The site on RimM, a ribosome maturation factor from the Terrabacteria group, posed a mixed chemical problem: exposed backbone needed hydrogen-bond partners, while hydrophobic patches lay among charged side chains. The starting minibinder met it with an extended N-terminal segment and two helices. None of these binders was made or assayed, and all structures and binding effects are predictions.

Target sequence: MTSLIAIGKVTAPHGVAGEIRVLPLTDFPDRFQQLKKVYLTGKGMAGPRLLTVTGVKYHKKFVILKLAGVESRTEAEKLRDCYLKIEPSELVPLPPGHYYHFQIIGLQVKTLEGEVLGEVVEILTPGCNDVYVVQDQEGNEILIPAIKDVVREIDLEGGLMRVELLEGLR

Starting binder: QNYDKAVTVEDELAEDPEKDIKEVERLLKKRYKRKGKYKKNKKKIRRIIYNFRKAYLSIVEERKKKEKQ

Co-folded model of the target and the binder:
């Protein structure tokens, strides 16, 4: 089974007829409007449950979902803190130069000259430019800003990111 | 958890690079504290931030030179 992608978290029941209140965990919350099926995962579950989405509405920062088979507040309450997930094939397509975090995590990072710097292990999101934490086999880390001056190529098929280290001249 | 979160390789820099660098420092320290590794790595963390700051500010300076042309 391929890894599932979390798009929301159930925070509470909504109403008495089994609707659930969902906090979006996606950069694309409008995607919920097109959602036909969704995986539900939670602590203590044997595995993901695939459920049909029968209703979607938006309220402030939350999405309200109706799932087939979840018909009461009591049933909805049991879903608190579960995650809603999709398969990678259902991800919103991104324009060139845009990537999902999970696609970047794990890439091997080399300089344009071929020097291996390490692997992307985390992405920091300070506001304007994201920053990749790159760790070598010894655990040494460097920070790579996600800007075109530095990140020159991302080859997802090859599992590779190529960078220009401007500081190497000084 | 894999999240439906997008990252972009940007063509633009922050208007206030020092503010962004400060936030990067905060996030990196938070990461090390979360892993229980902060106290034993203070010197290492300072070096990581120093190298990042130097590289980031170098890019800002190069772009300012090009904007004057």
């Amino acid at each position: 089974m391929t890894s599932l992608i979390a798009i929301g978290k159930v925070t509470a029941p909504h109403g008495v007829a089994g609707e659930i209140r969902v906090l979006p965990l996606t950069d694309f919350p409008d995607r919920f409007q097109q959602l036909k099926k969704v995986y539900l995962t939670g602590k203590g579950m044997a595995g993901p449950r695939l459920l049909t989405v029968t209703g979607v509405k938006y309220h402030k920062k939350f999405v309200i979902l109706k799932l087939a088979g979840v018909e009461s507040r009591t049933e909805a309450e049991k879903l608190r803190d579960c995650y809603l997930k999709i398969e990678p094939s259902e991800l919103v397509p991104l324009p060139p130069g845009h990537y999902y975090h999970f696609q970047i995590i794990g890439l091997q990072v080399k300089t344009l000259e071929g020097e291996v710097l390490g692997e992307v292990v985390e992405i920091l999101t300070p506001g304007c430019n994201d920053v990749y934490v790159v760790q070598d086999q010894e655990g040494n880390e460097i920070l790579i800003p996600a800007i075109k001056d530095v990140v020159r190529e991302i080859d997802l098929e090859g599992g590779l990111m190529r960078v220009e280290l401007l500081e190497g001249l000084r | 958890q894999n999240y439906d979160k997008a990252v972009t390789v940007e063509d633009e820099l922050a208007e206030d690079p020092e503010k962004d660098i400060k936030e990067v420092e905060r996030l990196l320290k938070k990461r090390y504290k979360r892993k229980g590794k902060y106290k034993k790595n203070k010197k290492k963390i300072r070096r990581i931030i120093y190298n990042f700051r130097k590289a980031y500010l170098s890019i800002v300076e190069e772009r300012k030179k090009k904007e004057k042309q």

## Trial 1: E10L/K44E

E10L/K44E left predicted affinity essentially unchanged. In the binder's N-terminal segment, Leu10 kept the backbone hydrogen bonds to target Ala146 and Lys148 and added contact with target Cys128. In the second helix, Glu44 lost the lysine's hydrogen bond to target Gly139. Neither swap was kept.

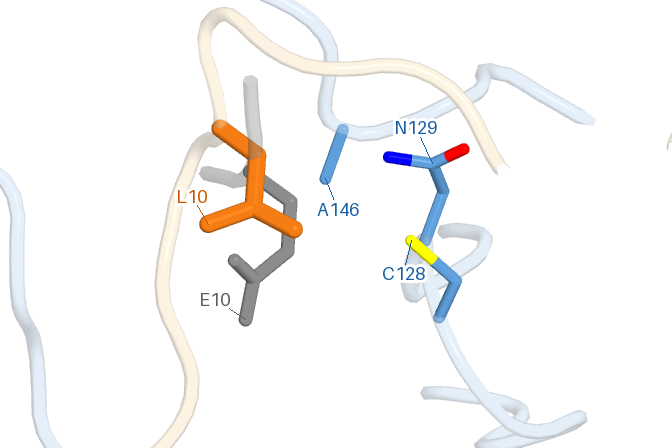
E10L near target Cys128, Asn129 and Ala146, with the old side chain gray, the new one orange and target residues blue. Dashes in these pictures mark polar contacts in a single prediction; the text counts only contacts that most of the models share.

## Trial 2: D4E

D4E was predicted to improve binding and became the best design so far. Binder Asp4 already lay against target Ile7, Thr26, Leu91 and Tyr100. Glu4 preserved those contacts and added target Phe28, a salt bridge to target Arg31 and a hydrogen bond to the target's Val92 backbone. The extra methylene probably brought the carboxylate within reach of these polar partners.

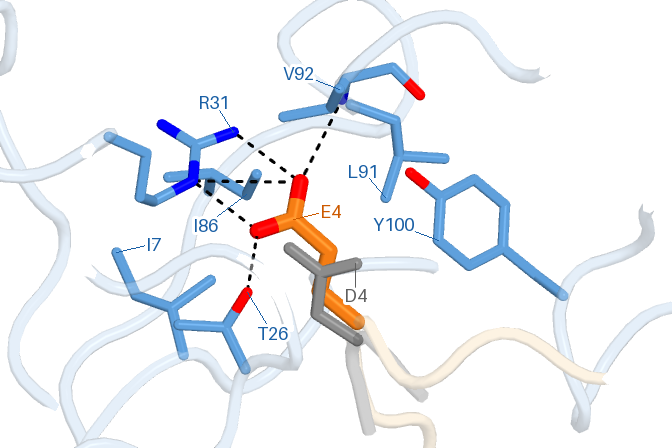
D4E among target Ile7, Thr26, Arg31, Leu91, Val92 and Tyr100.

## Trial 3: E10D/D20F

E10D/D20F came out ahead in the prediction, and both swaps joined D4E in the best design so far. Binder Asp10 retained its backbone bonds and gained a hydrogen bond to target Asn129. In the first helix, Phe20 traded a hydrogen bond to the target's Cys128 backbone for packing across target Pro126, Cys128, Asn129 and Val131. Binder Asp11 also formed a salt bridge with target Lys148. Either swap, or both, could have supplied the gain.

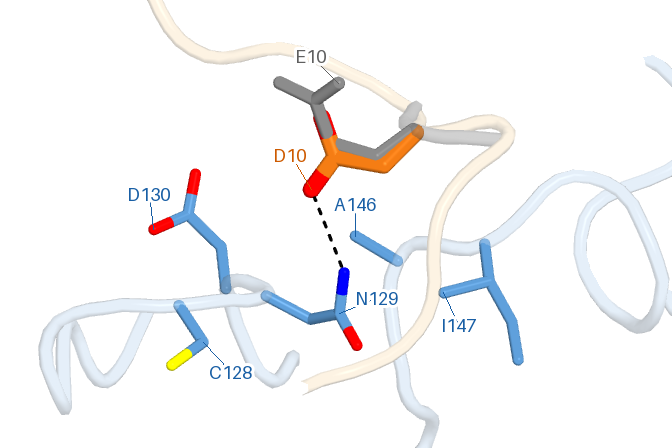
E10D beside target Cys128, Asn129 and Ala146.

## Trial 4: E4R/A14P

Predicted affinity was lower with E4R/A14P, which was discarded. Binder Arg4 lost the glutamate's whole network and touched only target Leu25, whereas Pro14 met target Cys128 as alanine had. A positive charge plausibly suited the neighborhood of target Arg31 poorly, though the swaps were not separated.

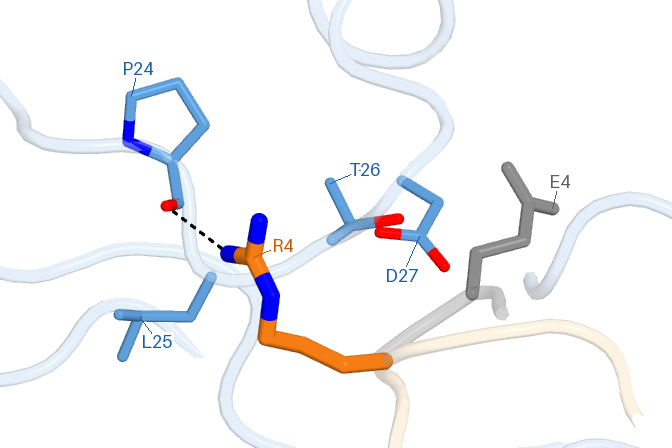
E4R near target Leu25, Thr26 and Asp27, with the old binder overlaid on the new pose.

## Trial 5: K44V/K54Y

K44V/K54Y was level by the score and was not adopted. Binder Lys44 had only grazed target Asn140, and valine found no lasting partner. Further along the second helix, Tyr54 rested against target Glu167 in place of the lysine's salt bridge, suggesting that this ion pair was dispensable.

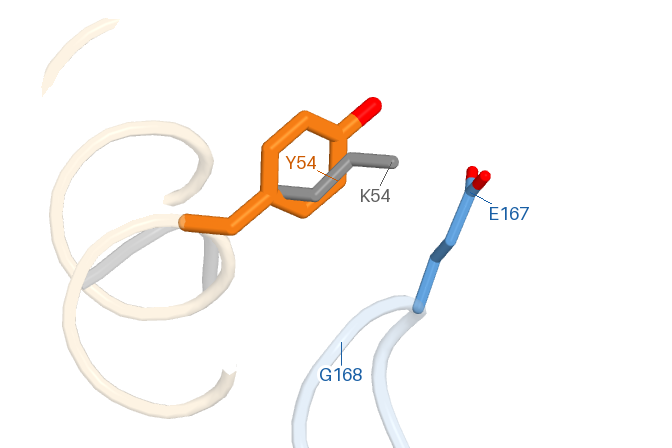
K54Y beside target Glu167 and Gly168.

## Trial 6: V9P

V9P made no clear difference to predicted binding and was set aside. Binder Val9 had bonded to the target's Gly97 backbone and nestled among target Tyr99, Ile147, Lys148 and Val151. Proline, which has no amide hydrogen, touched only target His98, and binder Asp10 lost its bond to target Asn129. New contacts at binder positions 5 to 7 may have compensated.

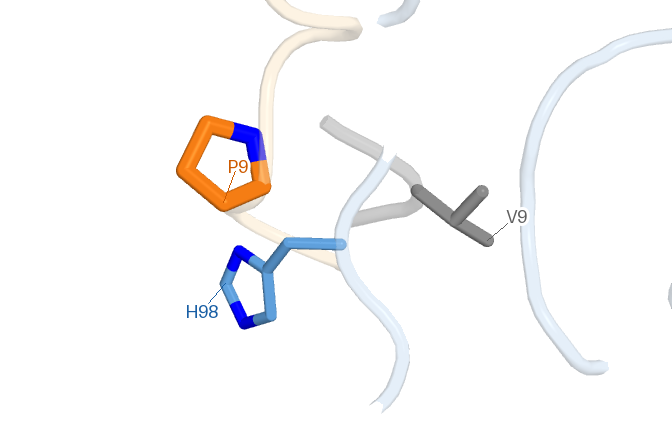
V9P beside target His98, with the old binder overlaid on the new pose.

## Trial 7: A6N/D10H

A6N/D10H was inferior by the score and was dropped. In the binder's short strand, Asn6 added a hydrogen bond to target Asp27 and contact with target Tyr100. Binder His10 kept its backbone bonds but leaned on target Asn129 without hydrogen bonding. That bond had also vanished in trial 6 at no net cost, so the contacts left the decline unexplained.

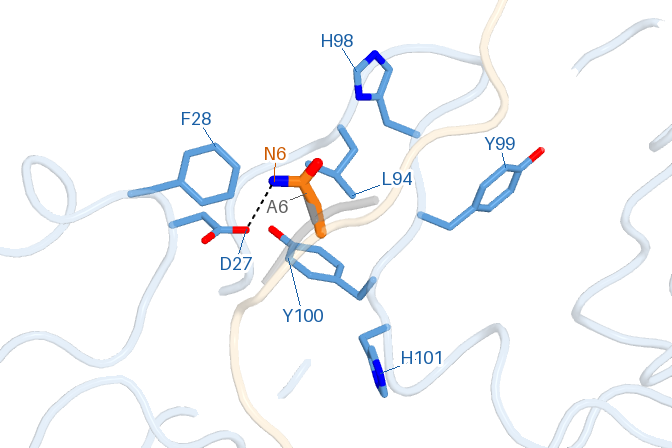
A6N among target Asp27, Leu94 and Tyr100.

## Trial 8: F20V

With F20V, predicted affinity held steady, and phenylalanine stayed. Binder Val20 reached only target Pro126, giving up the ring's contacts with target Cys128, Asn129 and Val131. The ring's broad coverage therefore appeared unnecessary.

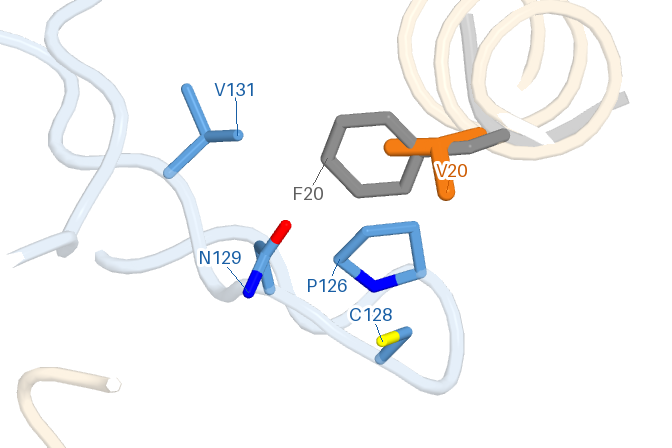
F20V facing target Pro126, Cys128, Asn129 and Val131.

## Trial 9: I48L/F52M

I48L/F52M finished about even in the prediction and was not retained. Both second-helix residues still covered target Leu143, and Met52 still met target Val131, although Leu48 lost target Glu141 and Met52 lost target Pro145. This patch seemed to accept hydrophobic side chains of different shapes.

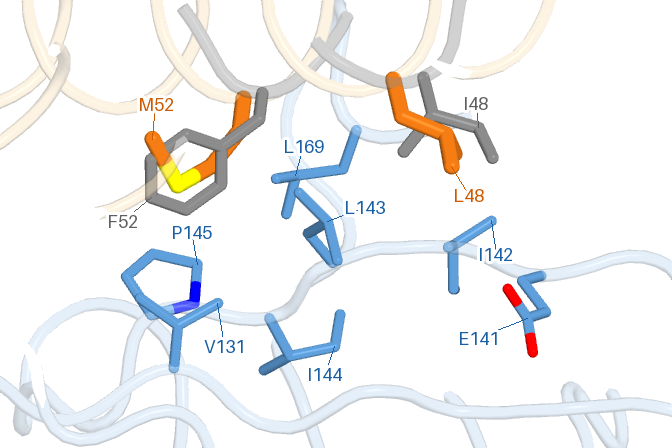
I48L/F52M over target Val131, Glu141, Leu143 and Pro145.

## Trial 10: N2M/E4I

N2M/E4I was predicted to impair binding, so neither swap was kept. Binder Met2 still touched target Phe102 but lost the backbone bond to target Ala6. Binder Ile4 preserved much of the glutamate's packing, yet could not bond through its side chain to target Thr26, Arg31 or Val92. Those polar losses were a likely, though unisolated, cause.

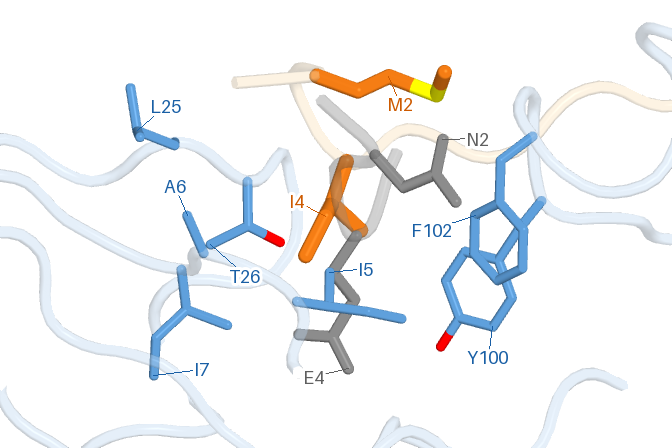
N2M/E4I near target Ala6, Ile7, Thr26, Tyr100 and Phe102.

## Trial 11: Y56L

Y56L was expected neither to help nor to hurt, and was left out. Tyr56, on the binder's second helix, had hydrogen bonded to target Asn129 and lain against target Pro145, while leucine made no persistent contact. A new bond from the binder's Ala14 backbone to target Asn129 may have offset the loss.

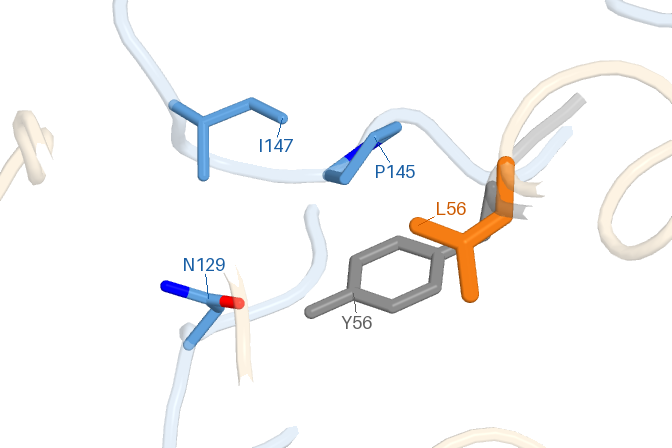
Y56L near target Asn129, Pro145 and Ile147.

## Trial 12: K5A

K5A came out behind in the prediction, so lysine remained. Binder Ala5 kept the backbone bond to target His101 and packed against that residue, but no longer touched target Asp27. A positive charge near that acid may have been useful, although no salt bridge had been seen.

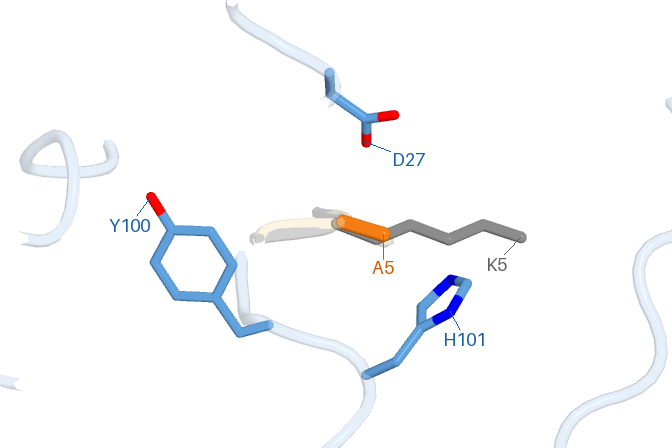
K5A near target Asp27, Tyr100 and His101.

## Trial 13: Q1W/Y56L

Q1W/Y56L was expected to hurt binding and was not carried forward. At the binder's N-terminus, Trp1 still touched target Tyr83 but lost the glutamine's contact with target Ala6 and hydrogen bond to target Lys85. Binder Leu56 again lacked a stable partner. Since Y56L alone had been neutral, the decline pointed to Q1W, perhaps because an indole cannot accept a hydrogen bond as glutamine does.

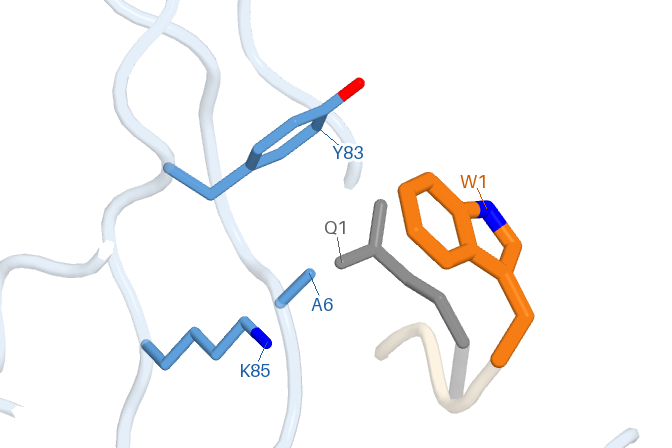
Q1W beside target Ala6, Tyr83 and Lys85.

## Trial 14: E4M

E4M gave lower predicted affinity and was discarded. Binder Met4 still lay against target Ile7, Thr26, Leu91 and Tyr100, but the glutamate's salt bridge and hydrogen bonds all disappeared. Binder Gln1 and Asn2 lost hydrogen bonds too. This lone swap suggested that packing was insufficient here, and that glutamate helped hold the N-terminus in place.

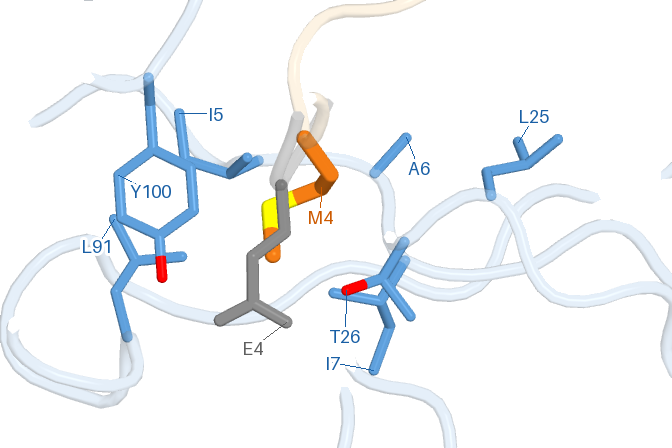
E4M among target Ile7, Thr26, Leu91 and Tyr100.

## Trial 15: Q1E/E4Y

By the score, Q1E/E4Y was inferior, and it was not adopted. Binder Glu1 made no lasting contact, losing the glutamine's hold on target Ala6, Tyr83 and Lys85. Binder Tyr4 packed extensively and hydrogen bonded to target Val92 and Tyr100, but could not form the salt bridge to target Arg31. Either loss could have outweighed the added packing.

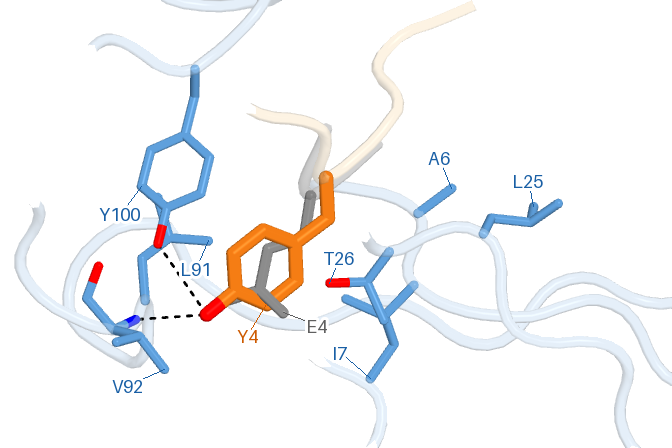
E4Y among target Ile7, Thr26, Leu91, Val92 and Tyr100.

## Trial 16: L13N/R34Y

Predicted binding was much the same with L13N/R34Y, and the pair was not kept. In the binder's loop, Asn13 gave up the leucine's contact with target Ile147 and merely brushed target Asn129. On the first helix, Tyr34 lost the arginine's salt bridge to target Glu122 and gained nothing. Neither original contact appeared essential.

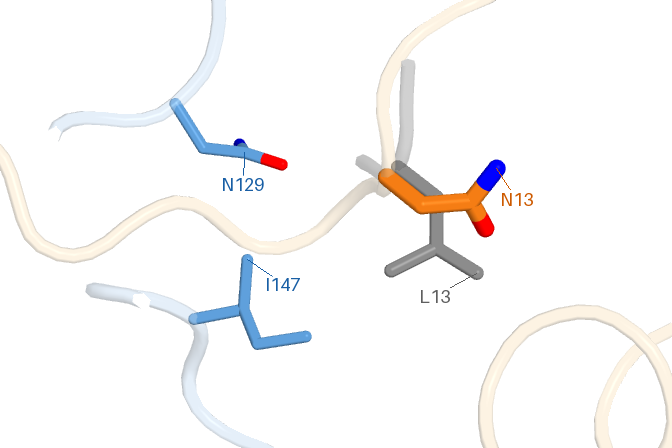
L13N near target Asn129 and Ile147.

## Trial 17: F52Y/R63Y

F52Y/R63Y left the prediction about where it was and was set aside. Binder Tyr52 covered target Val131, Leu143 and Pro145 as phenylalanine had. Binder Tyr63 replaced a salt bridge to target Asp149 with a hydrogen bond and packing, while binder Lys66 took up the ion pairing, possibly making up the difference.

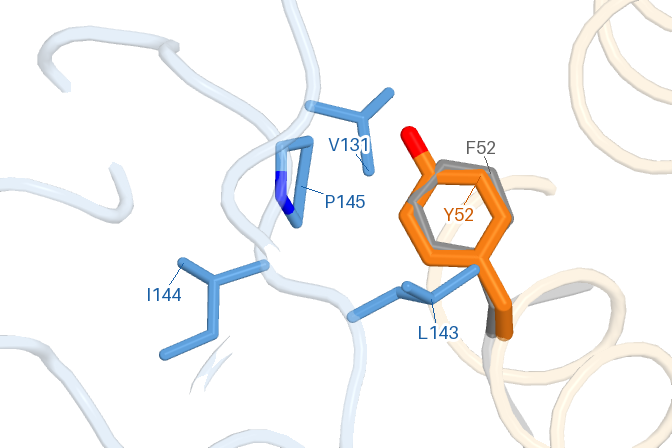
F52Y over target Val131, Leu143 and Pro145.

## The best design and what the site favored

The best design overall was that of trial 3, carrying D4E/E10D/D20F. It was far superior to the start by the score, and its interface was predicted with confidence.

Final binder: QNYEKAVTVDDELAEDPEKFIKEVERLLKKRYKRKGKYKKNKKKIRRIIYNFRKAYLSIVEERKKKEKQ

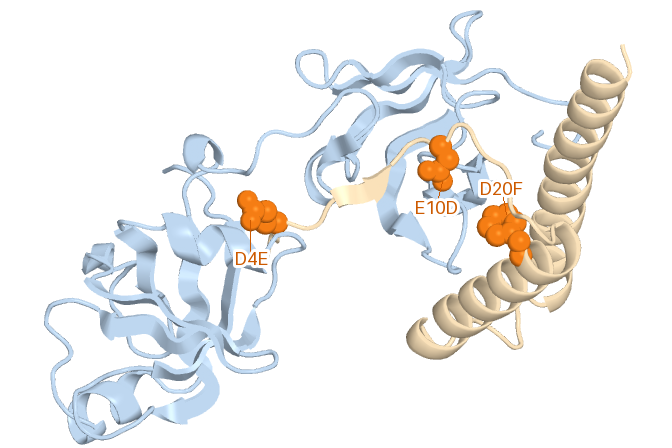
The whole final complex, with the target pale blue, the binder pale orange and the side chains changed by D4E/E10D/D20F as orange spheres.

The predictions favored an extended N-terminal segment bonded to the target's backbone, with glutamate at binder position 4, long enough and suitably charged to reach target Arg31 and Val92. They also favored binder Gln1 beside target Lys85 and binder Lys5 beside target Asp27. Binder Asp10 and Phe20 helped as a pair, though valine served about as well at position 20.

On the helices, the models placed hydrophobic binder residues 24, 27, 28, 48, 52 and 59 over target Pro126, Val131, Leu143 and Ile147, and tolerated the replacements tried at 48 and 52. Individual polar contacts from binder positions 34, 44, 54, 56 and 63 seemed replaceable. The predictions argued against the A6N/D10H pair, against exchanging binder Gln1 or trimming binder Lys5, and most consistently against shorter, hydrophobic, aromatic or positive alternatives to binder Glu4.